A histidine, set in a helix among leucine, alanine and methionine, was the most distinctive residue of this site on a HicB family protein from Alphaproteobacteria. Nearby lay glycine-rich strands, with acidic residues around the edges.

Target sequence: MNVKHYPIIIERGENDAGEVGFGGFFPDLPGCVSGGDSLEEALLNAEKALVLHIGAMVRDGEDIPAPSRLGEIGHDQEVDEVLRALVRVDVPAKWVTVNVSMAETLLQRIDVTAREIGMTRSGFLMEAARRMVEPI

Starting minibinder, 64 residues: FHLLRNFLAYIESLPEEKREKAREVFEEVQRERGVSIESPETGLPKEPIDVYHESWLRIREALR

Predicted structure:
Amino acid sequence: MNVKHYPIIIERGENDAGEVGFGGFFPDLPGCVSGGDSLEEALLNAEKALVLHIGAMVRDGEDIPAPSRLGEIGHDQEVDEVLRALVRVDVPAKWVTVNVSMAETLLQRIDVTAREIGMTRSGFLMEAARRMVEPI
Amino acid sequence: FHLLRNFLAYIESLPEEKREKAREVFEEVQRERGVSIESPETGLPKEPIDVYHESWLRIREALR
């Protein structure tokens, strides 16, 4: 559910000084770009760019475009395309802040228990609620 | 090189009336970071990804 694979197009380019570089972009995500001095560097940077781009969209409450299939993406004759690949991203769940009221003594017990098992208050409450919502 | 061209395509995808503001924001981020990418051929192949990502974020905020 939360994992998606977005196609990237990586292009080779050359500047006026004759230096070769690589740029990548995600057709489904306008403005999400990467780059590097090598194909490998550009691809690894693309993973980071994708995480940041998707994360910002989720935090802003924007709909996340569905990934295209590699075969659906056309070729731009003006670019020296050297790679098409799928880049994996774990799409974060949208977090919302809510205010709740509860007995003070219960909250203290929650905080003690959460600390003992290495969880934040929010993490503890989310896990407890998940178990009640999804009875598996 | 092609990072700039792909980012400029994002700006050109915006409604015409919003493009000038988007370009102003992009230029402002470049000045703040001490980077000049006026043309693809004058930029370094390793231009920082964070310049483009920050510009994208600030353009969206400015156009909200």
């Amino acid at each position: 559910m939360n994992v998606k694979h977005y196609p990237i197009i990586i292009e080779r380019g050359e500047n006026d000084a004759g230096e070769v570089g690589f740029g990548g972009f995600f057709p489904d995500l306008p403005g999400c770009v990467s780059g590097g001095d090598s194909l490998e560097e550009a691809l690894l940077n693309a993973e980071k760019a994708l995480v940041l781009h998707i994360g910002a969209m989720v935090r802003d409450g924007e709909d996340i475009p569905a990934p295209s299939r590699l075969g659906e993406i056309g070729h731009d004759q003006e670019v020296d395309e050297v790679l098409r690949a799928l880049v994996r991203v774990d799409v974060p769940a949208k977090w919302v802040t809510v205010n709740v009221s509860m007995a003070e003594t219960l909250l203290q017990r929650i905080d003690v228990t959460a600390r003992e098992i290495g969880m934040t208050r929010s993490g503890f409450l989310m896990e407890a609620a998940r178990r009640m919502v999804e009875p598996i | 090189f092609h990072l700039l061209r792909n980012f400029l395509a994002y700006i050109e995808s915006l409604p015409e009336e919003k493009r000038e503001k988007a370009r102003e924001v992009f230029e402002e981020v470049q000045r703040e970071r001490g980077v000049s990418i006026e043309s693809p051929e004058t930029g370094l192949p390793k231009e920082p990804i964070d310049v483009y990502h920050e510009s994208w974020l600030r353009i969206r905020e400015a156009l909200r």

The binder's N-terminal end lay against the strands, while its C-terminal helix reached across to that histidine, the target's His53. All structures and outcomes here were computed by a model, and none was measured. Each mutant carried edits to the incumbent, the best binder so far. Residues belong to the binder unless assigned to the target.

## Mutant 1

Glutamine in place of Asn6, tryptophan in place of Ile49 and methionine in place of Arg60 reduced predicted binding. No reliable pose emerged. Methionine could not replace Arg60's salt bridges to the target's Asp60 and Glu62, and tryptophan may have crowded the target's Ser34.

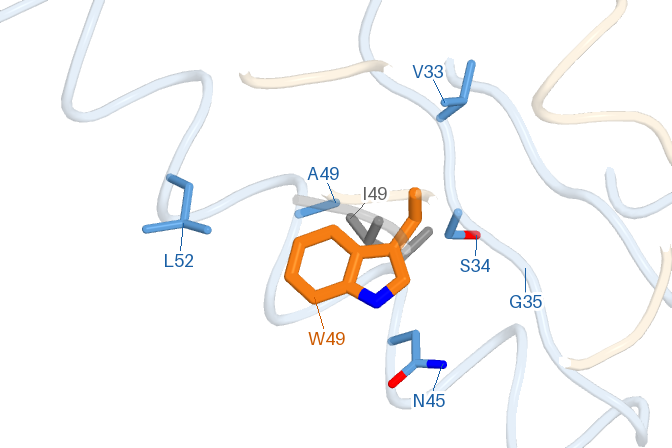
Tryptophan (orange) in place of Ile49 (gray), overlaid on the earlier pose near target Val33, Ser34 and Gly35 (blue). Dashes in these pictures mark polar contacts in a single prediction; the text follows the consensus of the predictions, so the two can differ.

## Mutant 2

With tyrosine in place of Phe1 and arginine in place of Lys46, predicted binding was essentially unchanged. The ring at position 1 moved from the target's Gly21 to its Gly13, and Arg46 formed a salt bridge with the target's Asp37. That added charge pair brought no net benefit, and the starting design stayed.

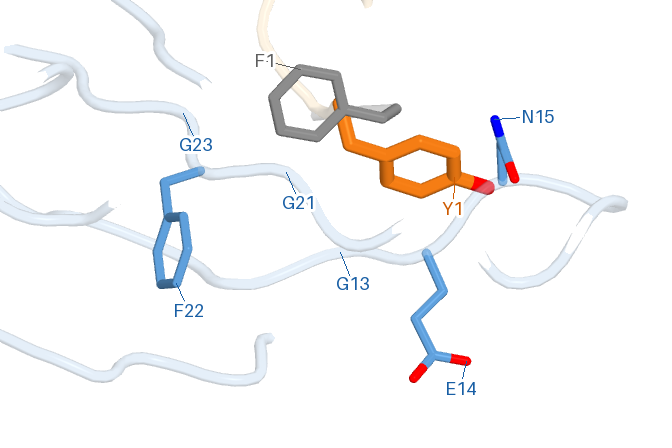
Tyrosine in place of Phe1, near target Gly13 and Gly21.

## Mutant 3

Leucine in place of Phe1, glutamate in place of Leu3 and histidine in place of Arg60 gave a predicted loss. The model could not place this binder confidently. Leu3 had covered the target's Gly23, Val33, Ser34 and Gly35, where burying a charge would probably be costly.

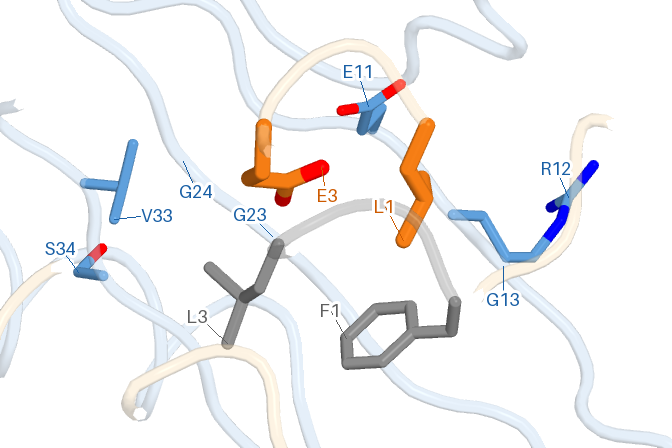
Glutamate in place of Leu3 and leucine in place of Phe1, near target Gly13, Gly23 and Val33.

## Mutant 4

Predicted binding was reduced with leucine in place of Phe7, isoleucine in place of Pro45 and lysine in place of Arg60. The pose was uncertain. Phe7 and Pro45 had only grazed the target, so suspicion fell on lysine, which keeps arginine's charge but lacks its broad hydrogen-bonding tip.

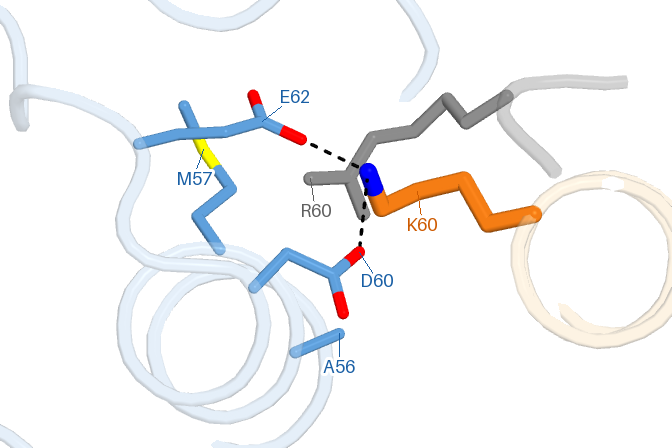
Lysine in place of Arg60, near target Asp60 and Glu62.

## Mutant 5

Histidine in place of Asn6, glycine in place of Pro40 and tyrosine in place of Trp56 produced a large predicted gain, making this the incumbent. Position 6 gave up a hydrogen bond to the target's Glu11, stayed against its Phe25 and gained a backbone hydrogen bond with its Gly31.

Trp56 had rested on the target's His53, Ala56 and Met57. Tyr56 traded the methionine for the target's Leu52 and hydrogen-bonded to both the side chain and backbone of the target's His53. A ring with a polar tip plausibly suited this partly polar patch. Position 40 made no lasting contact, but no edit could be credited alone.

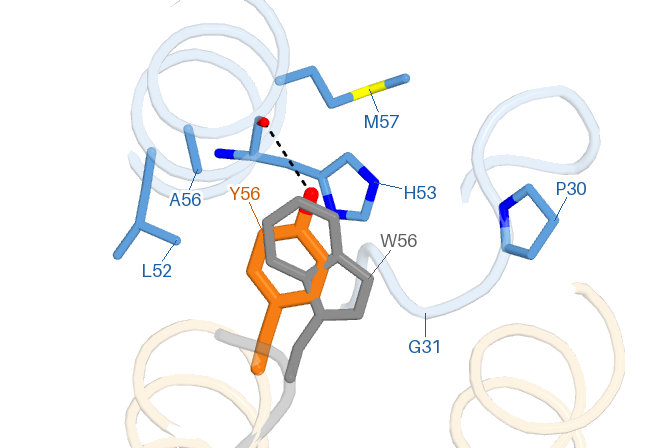
Tyrosine in place of Trp56, near target Leu52, His53 and Ala56.

## Mutant 6

A large predicted loss followed glycine in place of Tyr56, valine in place of Leu57 and phenylalanine in place of Arg60. No dependable pose remained. The edits removed both the ring against the target's His53 and the charge facing its acidic pair, and glycine may also have weakened the binder's helix.

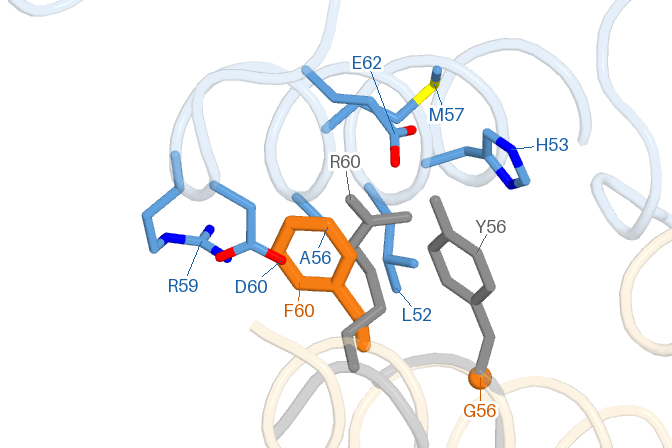
Phenylalanine in place of Arg60 and glycine in place of Tyr56, overlaid on the earlier pose near target His53, Asp60 and Glu62.

## Mutant 7

Tyrosine in place of each of Leu44, Pro45 and Leu57 left predicted binding about level. Tyr44 hydrogen-bonded to the backbone of the target's Gly13, and Tyr45 to its Asn15 and Glu19. However, positions 53 and 57 lost their packing on the target's Leu52, perhaps cancelling the benefit. The incumbent stayed.

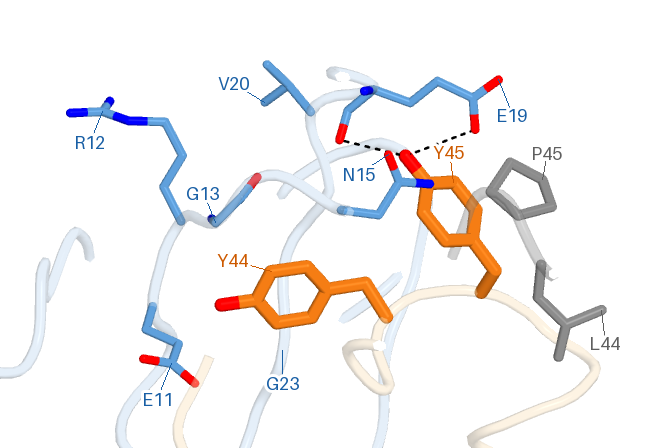
Tyrosine in place of Leu44 and Pro45, with the old binder overlaid on the new pose near target Gly13, Asn15 and Glu19.

## Mutant 8

With phenylalanine in place of both Leu3 and Leu57, and leucine in place of Arg60, predicted binding was greatly reduced. The binder found no convincing placement. Rigid rings may have fitted poorly against the target's Val33 and Leu52, though losing Arg60's salt bridges could have sufficed.

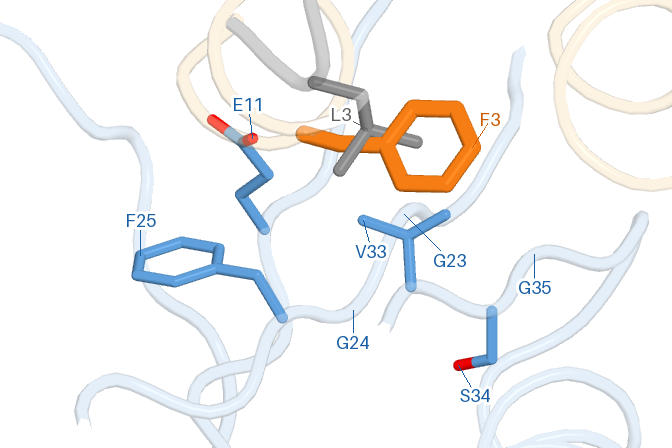
Phenylalanine in place of Leu3, near target Gly23, Phe25 and Val33.

## Mutant 9

Aspartate in place of Arg5, glycine in place of Ala9 and aspartate in place of Arg64 made little difference to predicted binding, and were not kept. Salt bridges to the target's Asp76 and Asp60 disappeared, and Asp64 sat near the latter's like charge. These outlying pairs seemed dispensable, although new Phe1 packing may have compensated.

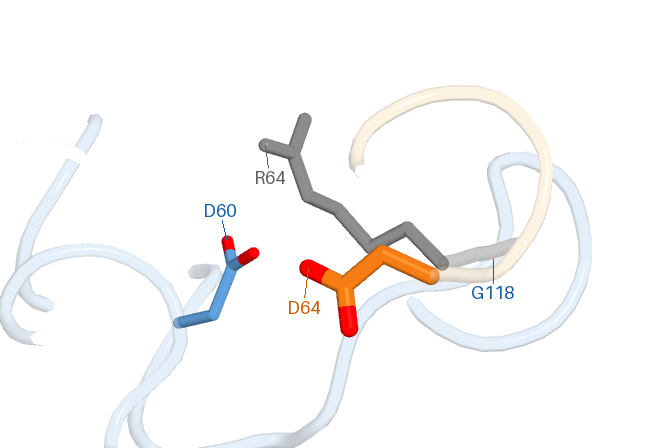
Aspartate in place of Arg64, with the old binder overlaid on the new pose near target Asp60.

## Mutant 10

Asparagine in place of both Leu3 and Tyr52, with tyrosine in place of Arg60, sharply reduced predicted binding. The model settled on no firm pose. Leu3 and Tyr52 had both covered the target's Val33, a greasy side chain that small polar amides would shield poorly. Arg60's charge was gone too.

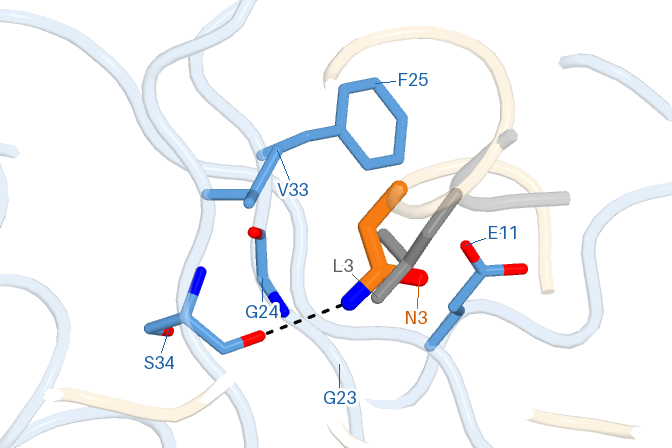
Asparagine in place of Leu3, near target Gly23 and Val33.

## Mutant 11

Glutamate in place of Ala9, isoleucine in place of Leu44 and leucine in place of Arg60 brought a large predicted loss. Although no trustworthy pose resulted, the old contacts were suggestive. Ala9 and Leu44 had scarcely met the target, whereas Arg60 had lain along its Ala56 and Met57 while pairing with two acids.

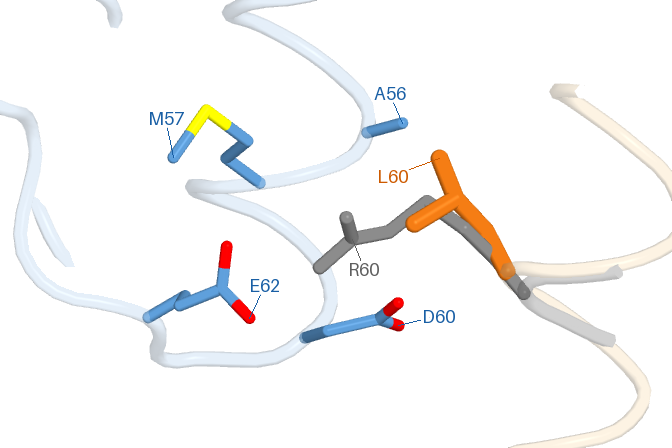
Leucine in place of Arg60, overlaid on the earlier pose near target Asp60 and Glu62.

## Mutant 12

Predicted binding was reduced by arginine in place of Leu3 and methionine in place of Ile49. Both retained their predecessors' packing partners, and Arg3 added a hydrogen bond to the backbone of the target's Ser34. Partly burying a charge may have outweighed that bond. Tyr56 also lost its hydrogen bond to the target's backbone.

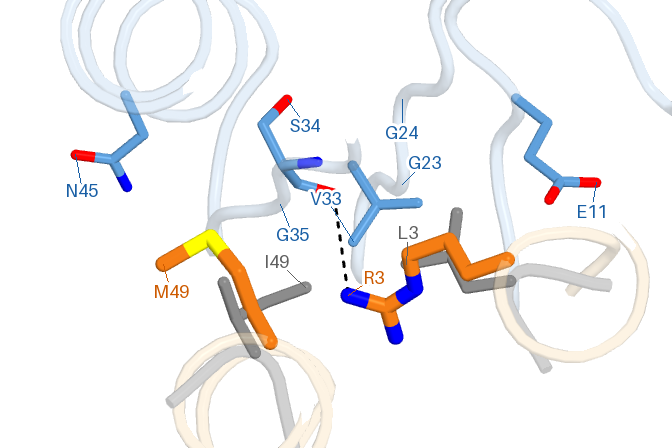
Arginine in place of Leu3 and methionine in place of Ile49, near target Gly23, Val33 and Ser34.

## Mutant 13

Glutamate in place of Ser39 and proline in place of Asp50 improved predicted binding, and both were carried forward. Neither position held a steady target contact before or after. Phe1 shifted toward the target's Glu11, Arg12 and Phe22, but it had done so in mutant 9 without a gain, so contacts did not explain this result.

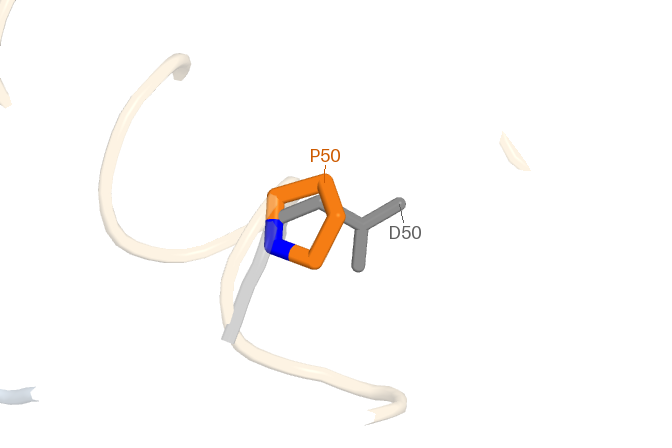
Proline in place of Asp50, with no target residue close enough to draw.

## Mutant 14

Lysine in place of Arg5, tyrosine in place of Phe7 and phenylalanine in place of Tyr56 led to a predicted loss. Lys5 kept a salt bridge to the target's Asp76 but not its Glu78, and position 7 stayed against its Gly31. Lacking a hydroxyl, Phe56 lost both hydrogen bonds to the target's His53, along with packing on its Ala56. That was the likeliest cause, though not an isolated one.

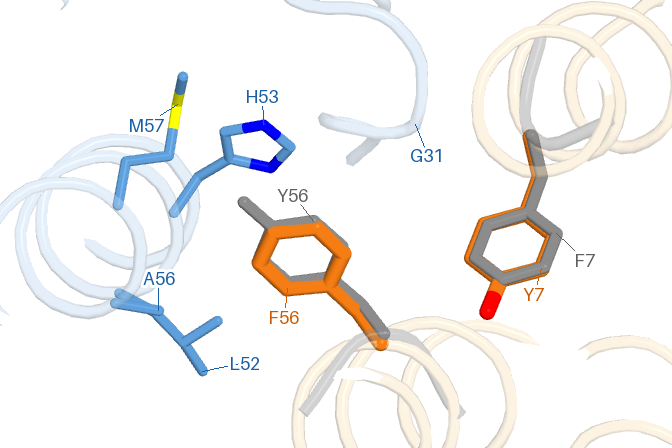
Phenylalanine in place of Tyr56 and tyrosine in place of Phe7, near target Gly31, His53 and Ala56.

## Mutant 15

With glutamine in place of Gly43, threonine in place of Pro48 and valine in place of Ile49, predicted binding improved, giving a new incumbent. Gln43 and Thr48 stayed clear of the target. Ile49 had touched the target's Val33, Ser34 and Gly35, while Val49 kept only the serine. Pro45 now reached the target's Gly35 and His6 its Pro27, so the smaller valine may have let the binder settle better.

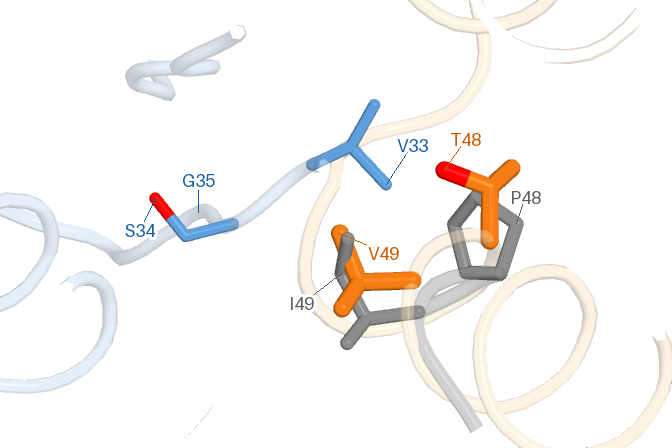
Valine in place of Ile49 and threonine in place of Pro48, near target Val33, Ser34 and Gly35.

## Mutant 16

Glycine in place of Pro45, tyrosine in place of His53 and arginine in place of Tyr56 greatly reduced predicted binding. The pose could not be trusted. Pro45 had lain across the target's glycine-rich strands, the binder's His53 had hydrogen-bonded to the backbone of the target's Val33, and Tyr56 had engaged the target's histidine. Any of these could have mattered.

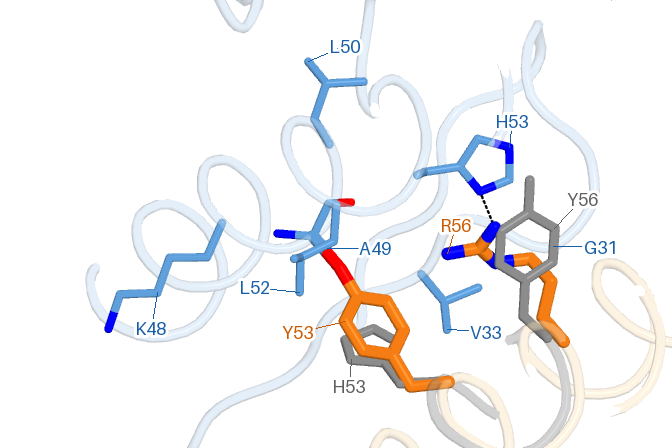
Arginine in place of Tyr56 and tyrosine in place of the binder's His53, near target Val33, Leu52 and His53.

## Mutant 17

Asparagine in place of Thr42 and phenylalanine in place of Arg60 caused a large predicted loss. Position 42 merely brushed the target either way. Phe60 still packed on the target's Ala56 and Asp60 but could form neither salt bridge, and neighbouring contacts with its Leu52 fell away. This was the clearest hint that packing alone could not replace Arg60.

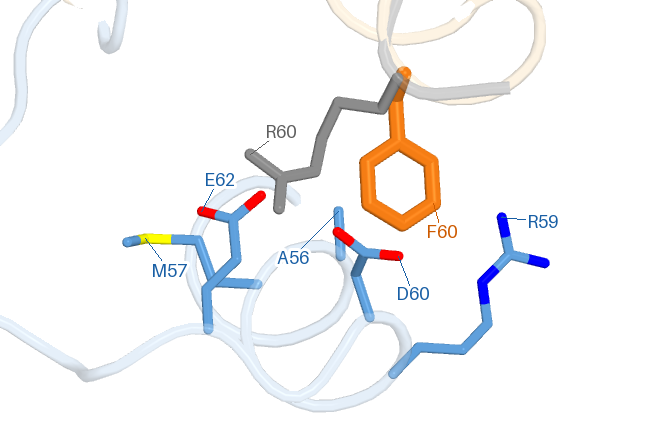
Phenylalanine in place of Arg60, near target Ala56, Asp60 and Glu62.

## What the predictions favored

Mutant 15 was the best overall, with a confidently modelled interface and predicted binding greatly improved over the start. It combined the edits of mutants 5, 13 and 15.

Final sequence: FHLLRHFLAYIESLPEEKREKAREVFEEVQRERGVSIEEGETQLPKETVPVYHESYLRIREALR

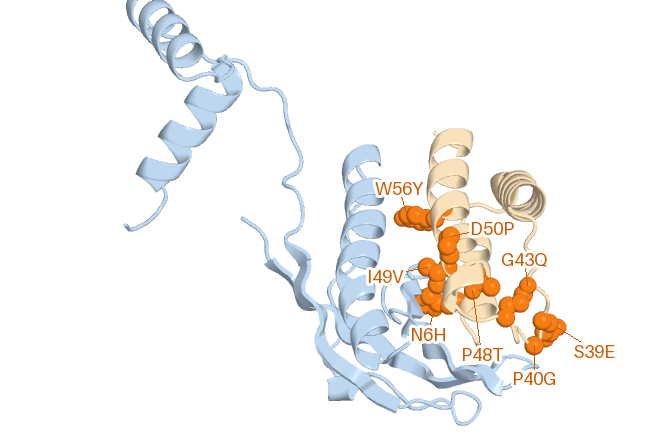
The final complex, with the target pale blue, the binder pale orange and side chains differing from the start as orange spheres.

Against the target's helix, the predictions favored tyrosine at binder position 56, offering a ring and hydrogen bonds to the target's His53, and arginine at 60, pairing with its Asp60 and Glu62. Every mutant that replaced Arg60 fared worse, even with lysine, although each carried other edits.

Across the strands, they favored leucine at 3 over the target's Gly23 and Val33, and a compact hydrophobic residue at 49 beside its Ser34. Histidine at 6 packed on the target's Phe25 and hydrogen-bonded to nearby loop backbone. Phe1, Pro45, Tyr52 and the binder's His53 filled out the interface.

The predictions argued against charged, polar or aromatic replacements for Leu3, extra bulk at 49, and removing Tyr56's hydroxyl or Arg60's reach to both acids. Extra salt bridges and hydrogen bonds around the rim brought no clear predicted gain.